An aspartate on a strand of ribonuclease VapC19 marks this binding site, which also takes in acidic loops and a helix bearing arginine side chains. The binder is an antibody Fv. All structures and binding effects described here are computational estimates, and only experiments could confirm them.

Target sequence: MKLIDTTIAVDHLRGEPAAAVLLAELINNGEEIAASELVRFELLAGVRESELAALEAFFSAVVWTLVTEDIARIGGRLARRYRSSHRGIDDVDYLIAATAIVVDADLLTTNVRHFPMFPDLQPPY

Starting Fv: VH: QVQLVQSGAEVKKPGSSVKVSCKASGYTFTDYLISWVRQAPGQGLEWIGGIIPRNGDTNYNAKFQGRVTITVDKSTTTAYMELSSLRSEDTAVYFCARSPIYKGFSRFDVWGQGTTVTVSS VL: DIQMTQSPSSLSASVGDRVTITCKASQSIDLALAWYQQKPGKAPKFLIYAADRLGSGVPDRFSGSGSGTDFTLTISSLQPEDFATYFCQQDDETVRTFGQGTKLEIK

This is the structural model for those sequences.
Amino acid sequence: MKLIDTTIAVDHLRGEPAAAVLLAELINNGEEIAASELVRFELLAGVRESELAALEAFFSAVVWTLVTEDIARIGGRLARRYRSSHRGIDDVDYLIAATAIVVDADLLTTNVRHFPMFPDLQPPY
Amino acid sequence: QVQLVQSGAEVKKPGSSVKVSCKASGYTFTDYLISWVRQAPGQGLEWIGGIIPRNGDTNYNAKFQGRVTITVDKSTTTAYMELSSLRSEDTAVYFCARSPIYKGFSRFDVWGQGTTVTVSS
Amino acid sequence: DIQMTQSPSSLSASVGDRVTITCKASQSIDLALAWYQQKPGKAPKFLIYAADRLGSGVPDRFSGSGSGTDFTLTISSLQPEDFATYFCQQDDETVRTFGQGTKLEIK
């Protein structure tokens, strides 16, 4: 299972070729593409009216994950650990990290500096 | 079939070097960090260092800095660990292990079978 | 480096027993702890990540707990295949360190 964050989703929706190649390869390899419902929130908050149909089509292709109590608890602990040493990490990033940990998914993001709890993390493109 | 297959046992003299190979198969080689871990007879596990195959970045345990070199060959999906200036206390089983670079809280989820290195005069 | 200290160094137990193994870090590692099982002549086998999360295919008689500096591995009802050496490993720094191991022997 591959968990994408908002950066990967936005790159795909804006036509970034590397994101299209990544998602196509995952589909061709039979991999599930998952995302937190928080990513759905962020994408809807930023969407233009002309993009809604394409966005809803994208949503239908993703396995969506709920923000459970377990995810919230781990996300809060990660925030307490990293907030003072790593400025600029949003609460959503901590909850996405917690989601990846709880569901044991590979986290795909271009914004690796926001995930210090993933010390070996590399961008997928 | 995910596996790491290591080279065979080695007997070495003090002051020499050893190079152990770790052939990876059954997975995307560049998605996993390769680490080397050793275990002296009757002892615990000691992390030596690791390499990220995608970019060649290495990290070493300071205890081994200056004596160890970890490399990869992406075309053969093989990692190597070379330890120089061998001493009798380097007698151990040497393991390679992979860790997913995309998962939080790294874990060595697949290990090689181990390579026995004996350092004796 | 973060030092990991396990206790006890060895213990004897019988099939069906509940056993507890502890691991202490020299400084806070929050949840960054993994557990491994190793049988003689074999490579270690991954059991637990993030202090309490079972790896895929690991029996649910294994459980982990703790945070910060003090961690526990529990086996709720020992099976014959559980007699092995157990290691904790910290994952909070680039340099990984292991506990010295706890040998679990059949009584």

Binder residues are marked HC (heavy chain) or LC (light chain), and unmarked residues belong to the target. Numbering is sequential along each chain.

In the starting design, HC CDR3 lies against the strand that carries that aspartate, D106, while the light chain reaches D70, R77, R81 and D120. Each step is compared with the parent, the best design up to that point.

## Step 1: HC K103I and LC D30N/L31Q

HC K103I with LC D30N/L31Q ranks far worse than the starting design, which remains the parent. HC K103 forms salt bridges with D104 and D106 and hydrogen-bonds to the D104 backbone, while LC D30 and LC L31 rest against R81 and R77, respectively. Isoleucine cannot replace the lysine's charge, a plausible cost, but the variant has no reliably modelled complex and no single mutation can be blamed.

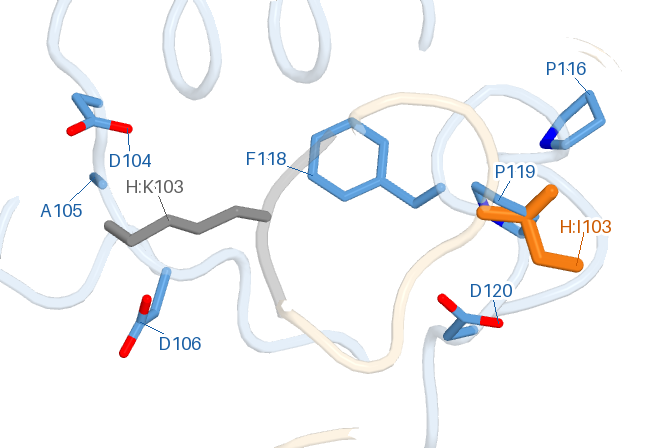
HC K103I is overlaid on the parent's pose near D104 and D106, with the old side chain gray, the new one orange and target residues blue. Each close-up shows one of several predicted models, with close polar atoms joined by dashes; only those that persist from model to model count as bonds in the text.

## Step 2: LC L31E

LC L31E alone is predicted to be strongly deleterious and is dropped. Glutamate might seem a natural partner for R77, yet the variant cannot be placed on the target with confidence. The leucine in LC CDR1 may supply nonpolar contact with the arginine's long side chain that an opposite charge does not replace.

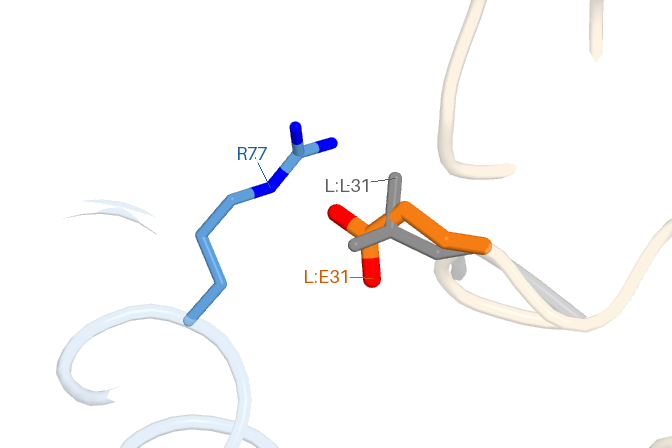
LC L31E is shown beside R77, superimposed on the parent's pose.

## Step 3: HC I101G/K103T and LC L31I

Combining HC I101G/K103T with LC L31I is expected to hurt badly, so the parent stands. Glycine removes the side chain that lies against Q122, and threonine gives up the charge facing D104 and D106. LC L31I is chemically the mildest change, but the binding geometry is uncertain and the effects cannot be separated.

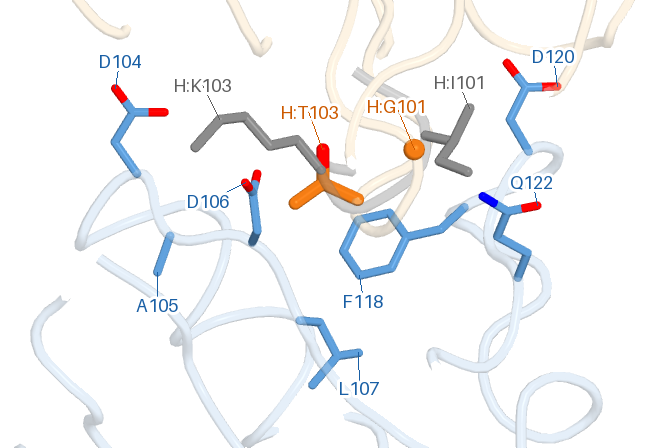
HC I101G/K103T appears with target residues including D104, D106 and Q122.

## Step 4: HC P100S

HC P100S ranks far better and becomes the parent. The proline makes no lasting contact with the target, whereas serine hydrogen-bonds to D106. Offering a donor to this carboxylate probably explains the gain, although releasing proline's backbone constraint on HC CDR3 may contribute.

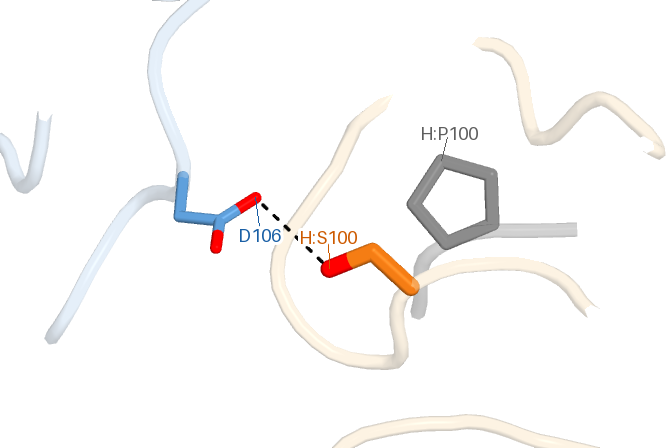
HC P100S is shown next to D106.

## Step 5: HC Y102L

HC Y102L is predicted to be deleterious, and the tyrosine stays. Leucine preserves the main-chain hydrogen bond with L107 and the contacts with D106 and L108, but no longer reaches P124. The longer aromatic side chain seems to cover this surface better.

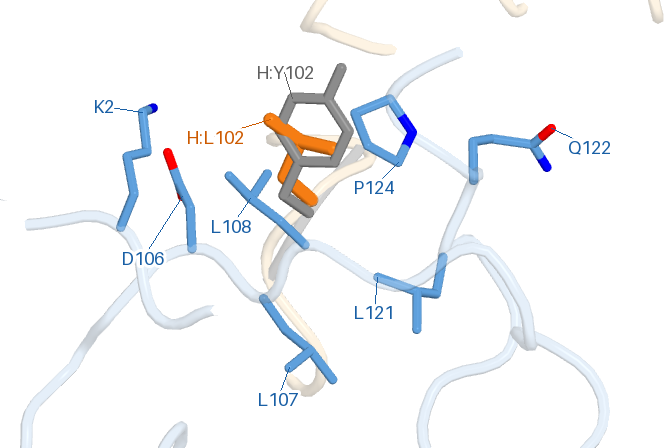
HC Y102L is shown among D106, L107, L108 and P124.

## Step 6: HC I52N and LC R53V

The pairing of HC I52N with LC R53V ranks far worse and is set aside. In HC CDR2, asparagine loses the isoleucine's contact with Q122. In LC CDR2, valine touches D70 and I74 but lacks the arginine's salt bridge to D70 and its contact with V102. The Fv also docks differently, and either mutation could be responsible.

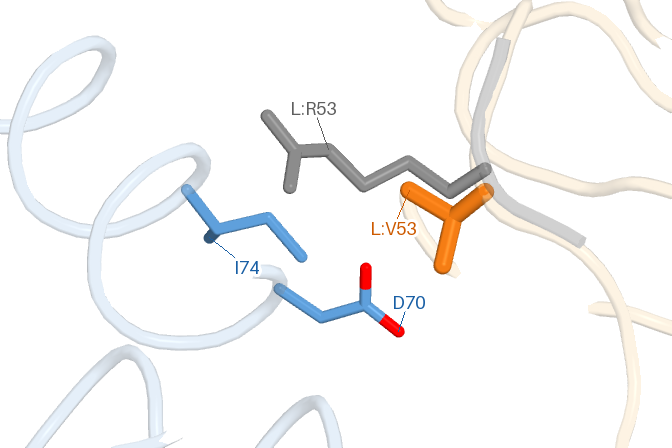
LC R53V is shown near D70 and I74, with the parent laid onto the variant's pose.

## Step 7: HC S100R/K103Y and LC R53W

HC S100R/K103Y plus LC R53W is expected to hurt greatly, leaving the parent unchanged. Bulky side chains replace the serine bonded to D106, the lysine paired with D104 and D106, and the arginine paired with D70. Crowding and lost charge pairing are both plausible, but no dependable model of the complex is available to distinguish them.

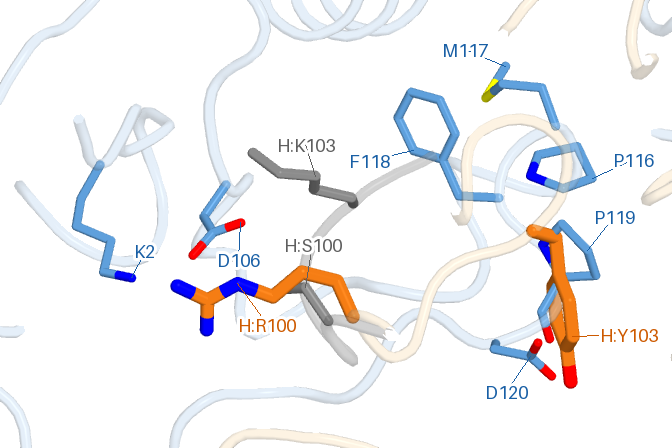
HC S100R/K103Y is overlaid on the parent's pose near D106, F118 and D120.

## Step 8: HC G104M and LC L31I

Together, HC G104M and LC L31I are predicted to be beneficial, and both enter the parent. Where glycine only grazes F118, methionine reaches a hydrophobic patch formed by the target's L78, A97, I101, M117 and F118. LC I31 keeps the contact with R77. Nearby, the main-chain hydrogen bond of HC I101 moves from Q122 to L121, and HC I52 loses touch with Q122. Burying the methionine is a likely source of the gain, though it is not tested alone.

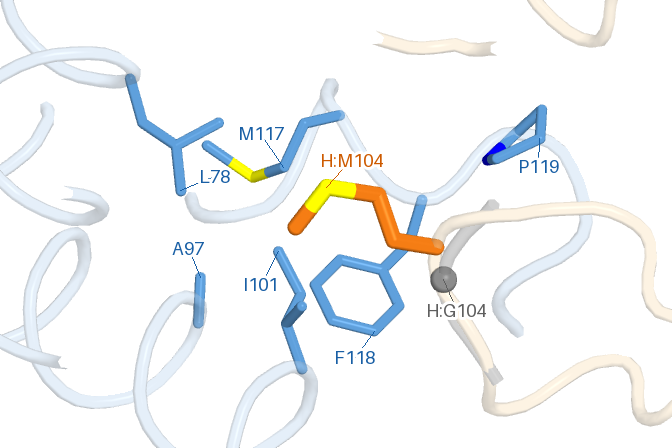
HC G104M is shown with the target's L78, A97, I101, M117 and F118.

## Step 9: LC I31Y

With LC I31Y the design ranks worse, so isoleucine is retained. Both side chains lie against R77, and the contacts do not explain the difference.

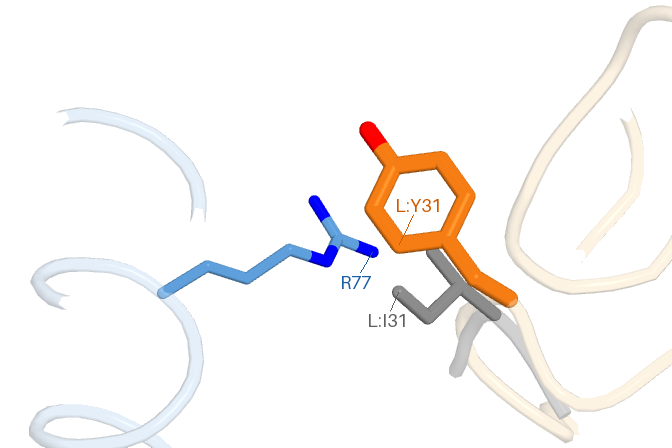
LC I31Y is shown beside R77.

## Step 10: HC M104G and LC D91T/T94R

HC M104G with LC D91T/T94R is expected to help, and this variant becomes the parent. Restoring glycine vacates the hydrophobic patch, while HC I52 and the HC I101 backbone regain their contacts with Q122. In LC CDR3, neither original residue engages the target steadily. Now LC T91 brushes P119, and LC R94 lies along P119 and forms a salt bridge with D120. That charge pair may outweigh the lost methionine contacts, and removing LC D91 near an acidic loop could also help, but the contributions are not isolated.

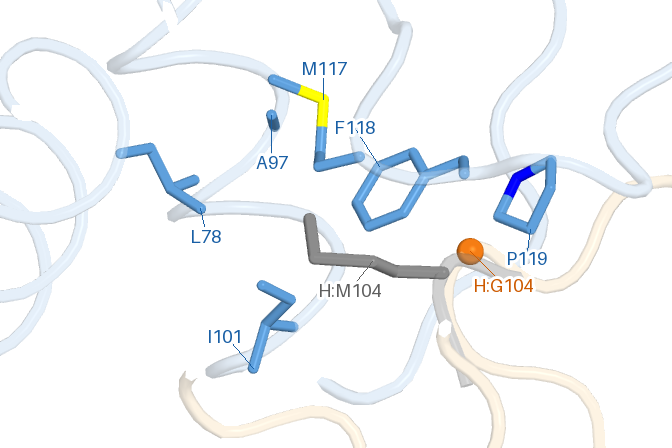
HC M104G is shown with the target's L78, A97, I101, M117 and F118.

## Step 11: HC S100F/S106A and LC D92I

The prediction for HC S100F/S106A with LC D92I is strongly deleterious, and none of them is kept. HC S100F loses the hydrogen bond to D106, HC S106A the hydrogen bond to D120, and LC D92I the salt bridge to R81. Each replacement stays near the same charged residue, suggesting that nonpolar contact is a poor substitute for this set of polar bonds.

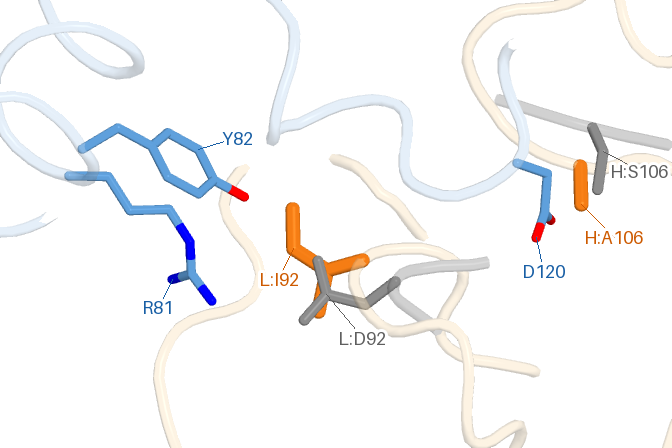
LC D92I and HC S106A are shown with R81, Y82 and D120.

## Step 12: HC S100N

HC S100N is predicted to be neutral, so the parent keeps serine. Asparagine also hydrogen-bonds to D106, although neighboring contacts rearrange and HC R54 loses its bond to the P123 backbone. The result fits a preference for a compact hydrogen-bond donor here.

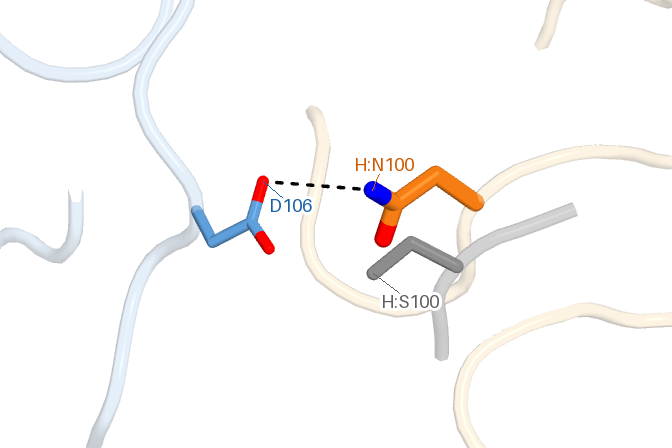
HC S100N is shown next to D106.

## Step 13: HC I52Y and LC E93Y

HC I52Y with LC E93Y ranks about level with the parent and is not adopted. HC Y52 meets Q122 as isoleucine does, and LC Y93 loses only a glancing contact with P119. Both positions appear to have room for a ring, unless opposing effects cancel.

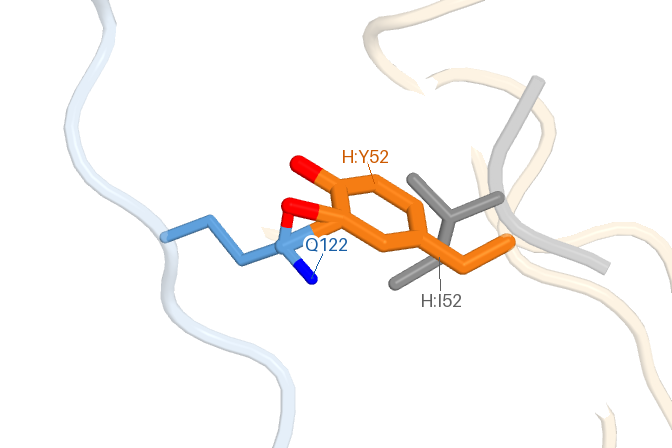
HC I52Y is shown beside Q122.

## Step 14: LC E93S

LC E93S is expected to make little difference, and the parent stands. Glutamate and serine both merely skim P119, consistent with a peripheral position.

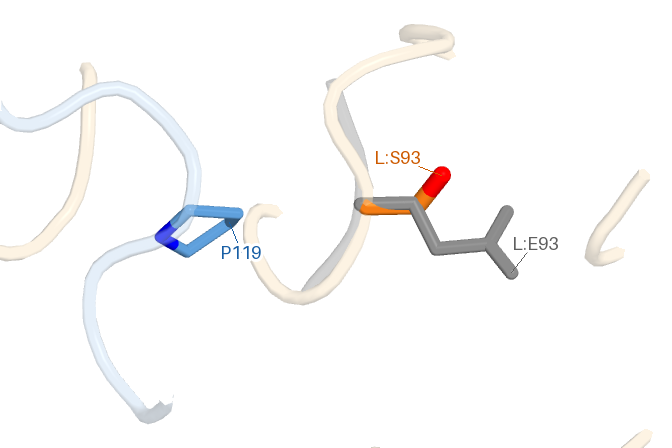
LC E93S is shown near P119.

## The resulting design and the target's preferences

The best design is the one from step 10, which ranks far better than the start and has a confidently predicted interface. It carries HC P100S and LC L31I/D91T/T94R.

Final Fv: VH: QVQLVQSGAEVKKPGSSVKVSCKASGYTFTDYLISWVRQAPGQGLEWIGGIIPRNGDTNYNAKFQGRVTITVDKSTTTAYMELSSLRSEDTAVYFCARSSIYKGFSRFDVWGQGTTVTVSS VL: DIQMTQSPSSLSASVGDRVTITCKASQSIDIALAWYQQKPGKAPKFLIYAADRLGSGVPDRFSGSGSGTDFTLTISSLQPEDFATYFCQQTDERVRTFGQGTKLEIK

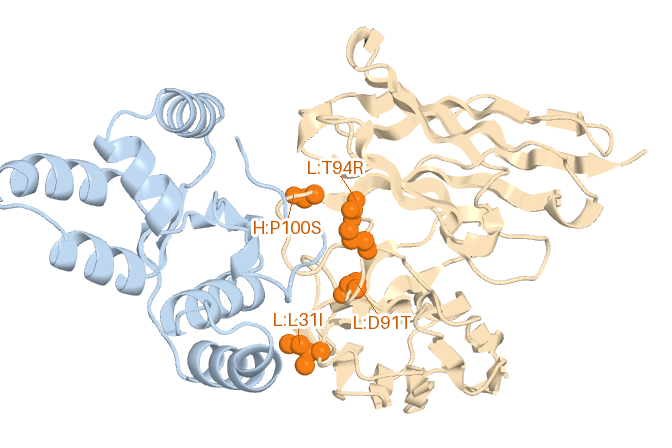
The whole final complex is shown with the target pale blue, the binder pale orange and side chains that differ from the start as orange spheres.

The predictions favor an HC CDR3 that matches the acidic strand and its flanking loops. A small donor, serine or asparagine, suits HC position 100 opposite D106, and HC Y102 is preferred over leucine along L107, L108 and P124. Facing R77, LC position 31 does best with leucine or isoleucine, while glutamate and tyrosine are each disfavored.

The better-ranked designs also give the target's charges polar partners: HC K103 and HC R107 at D104, HC S106, LC R94 and LC R96 at D120, LC R53 at D70, and LC D92 at R81. Support for these comes from modelled contacts and combined mutations, so their individual worth is uncertain. Filling the hydrophobic patch from HC position 104 appears optional, and LC position 93 tolerates change. The predictions argue against proline at HC position 100 and against trading the salt bridges and hydrogen bonds for nonpolar bulk.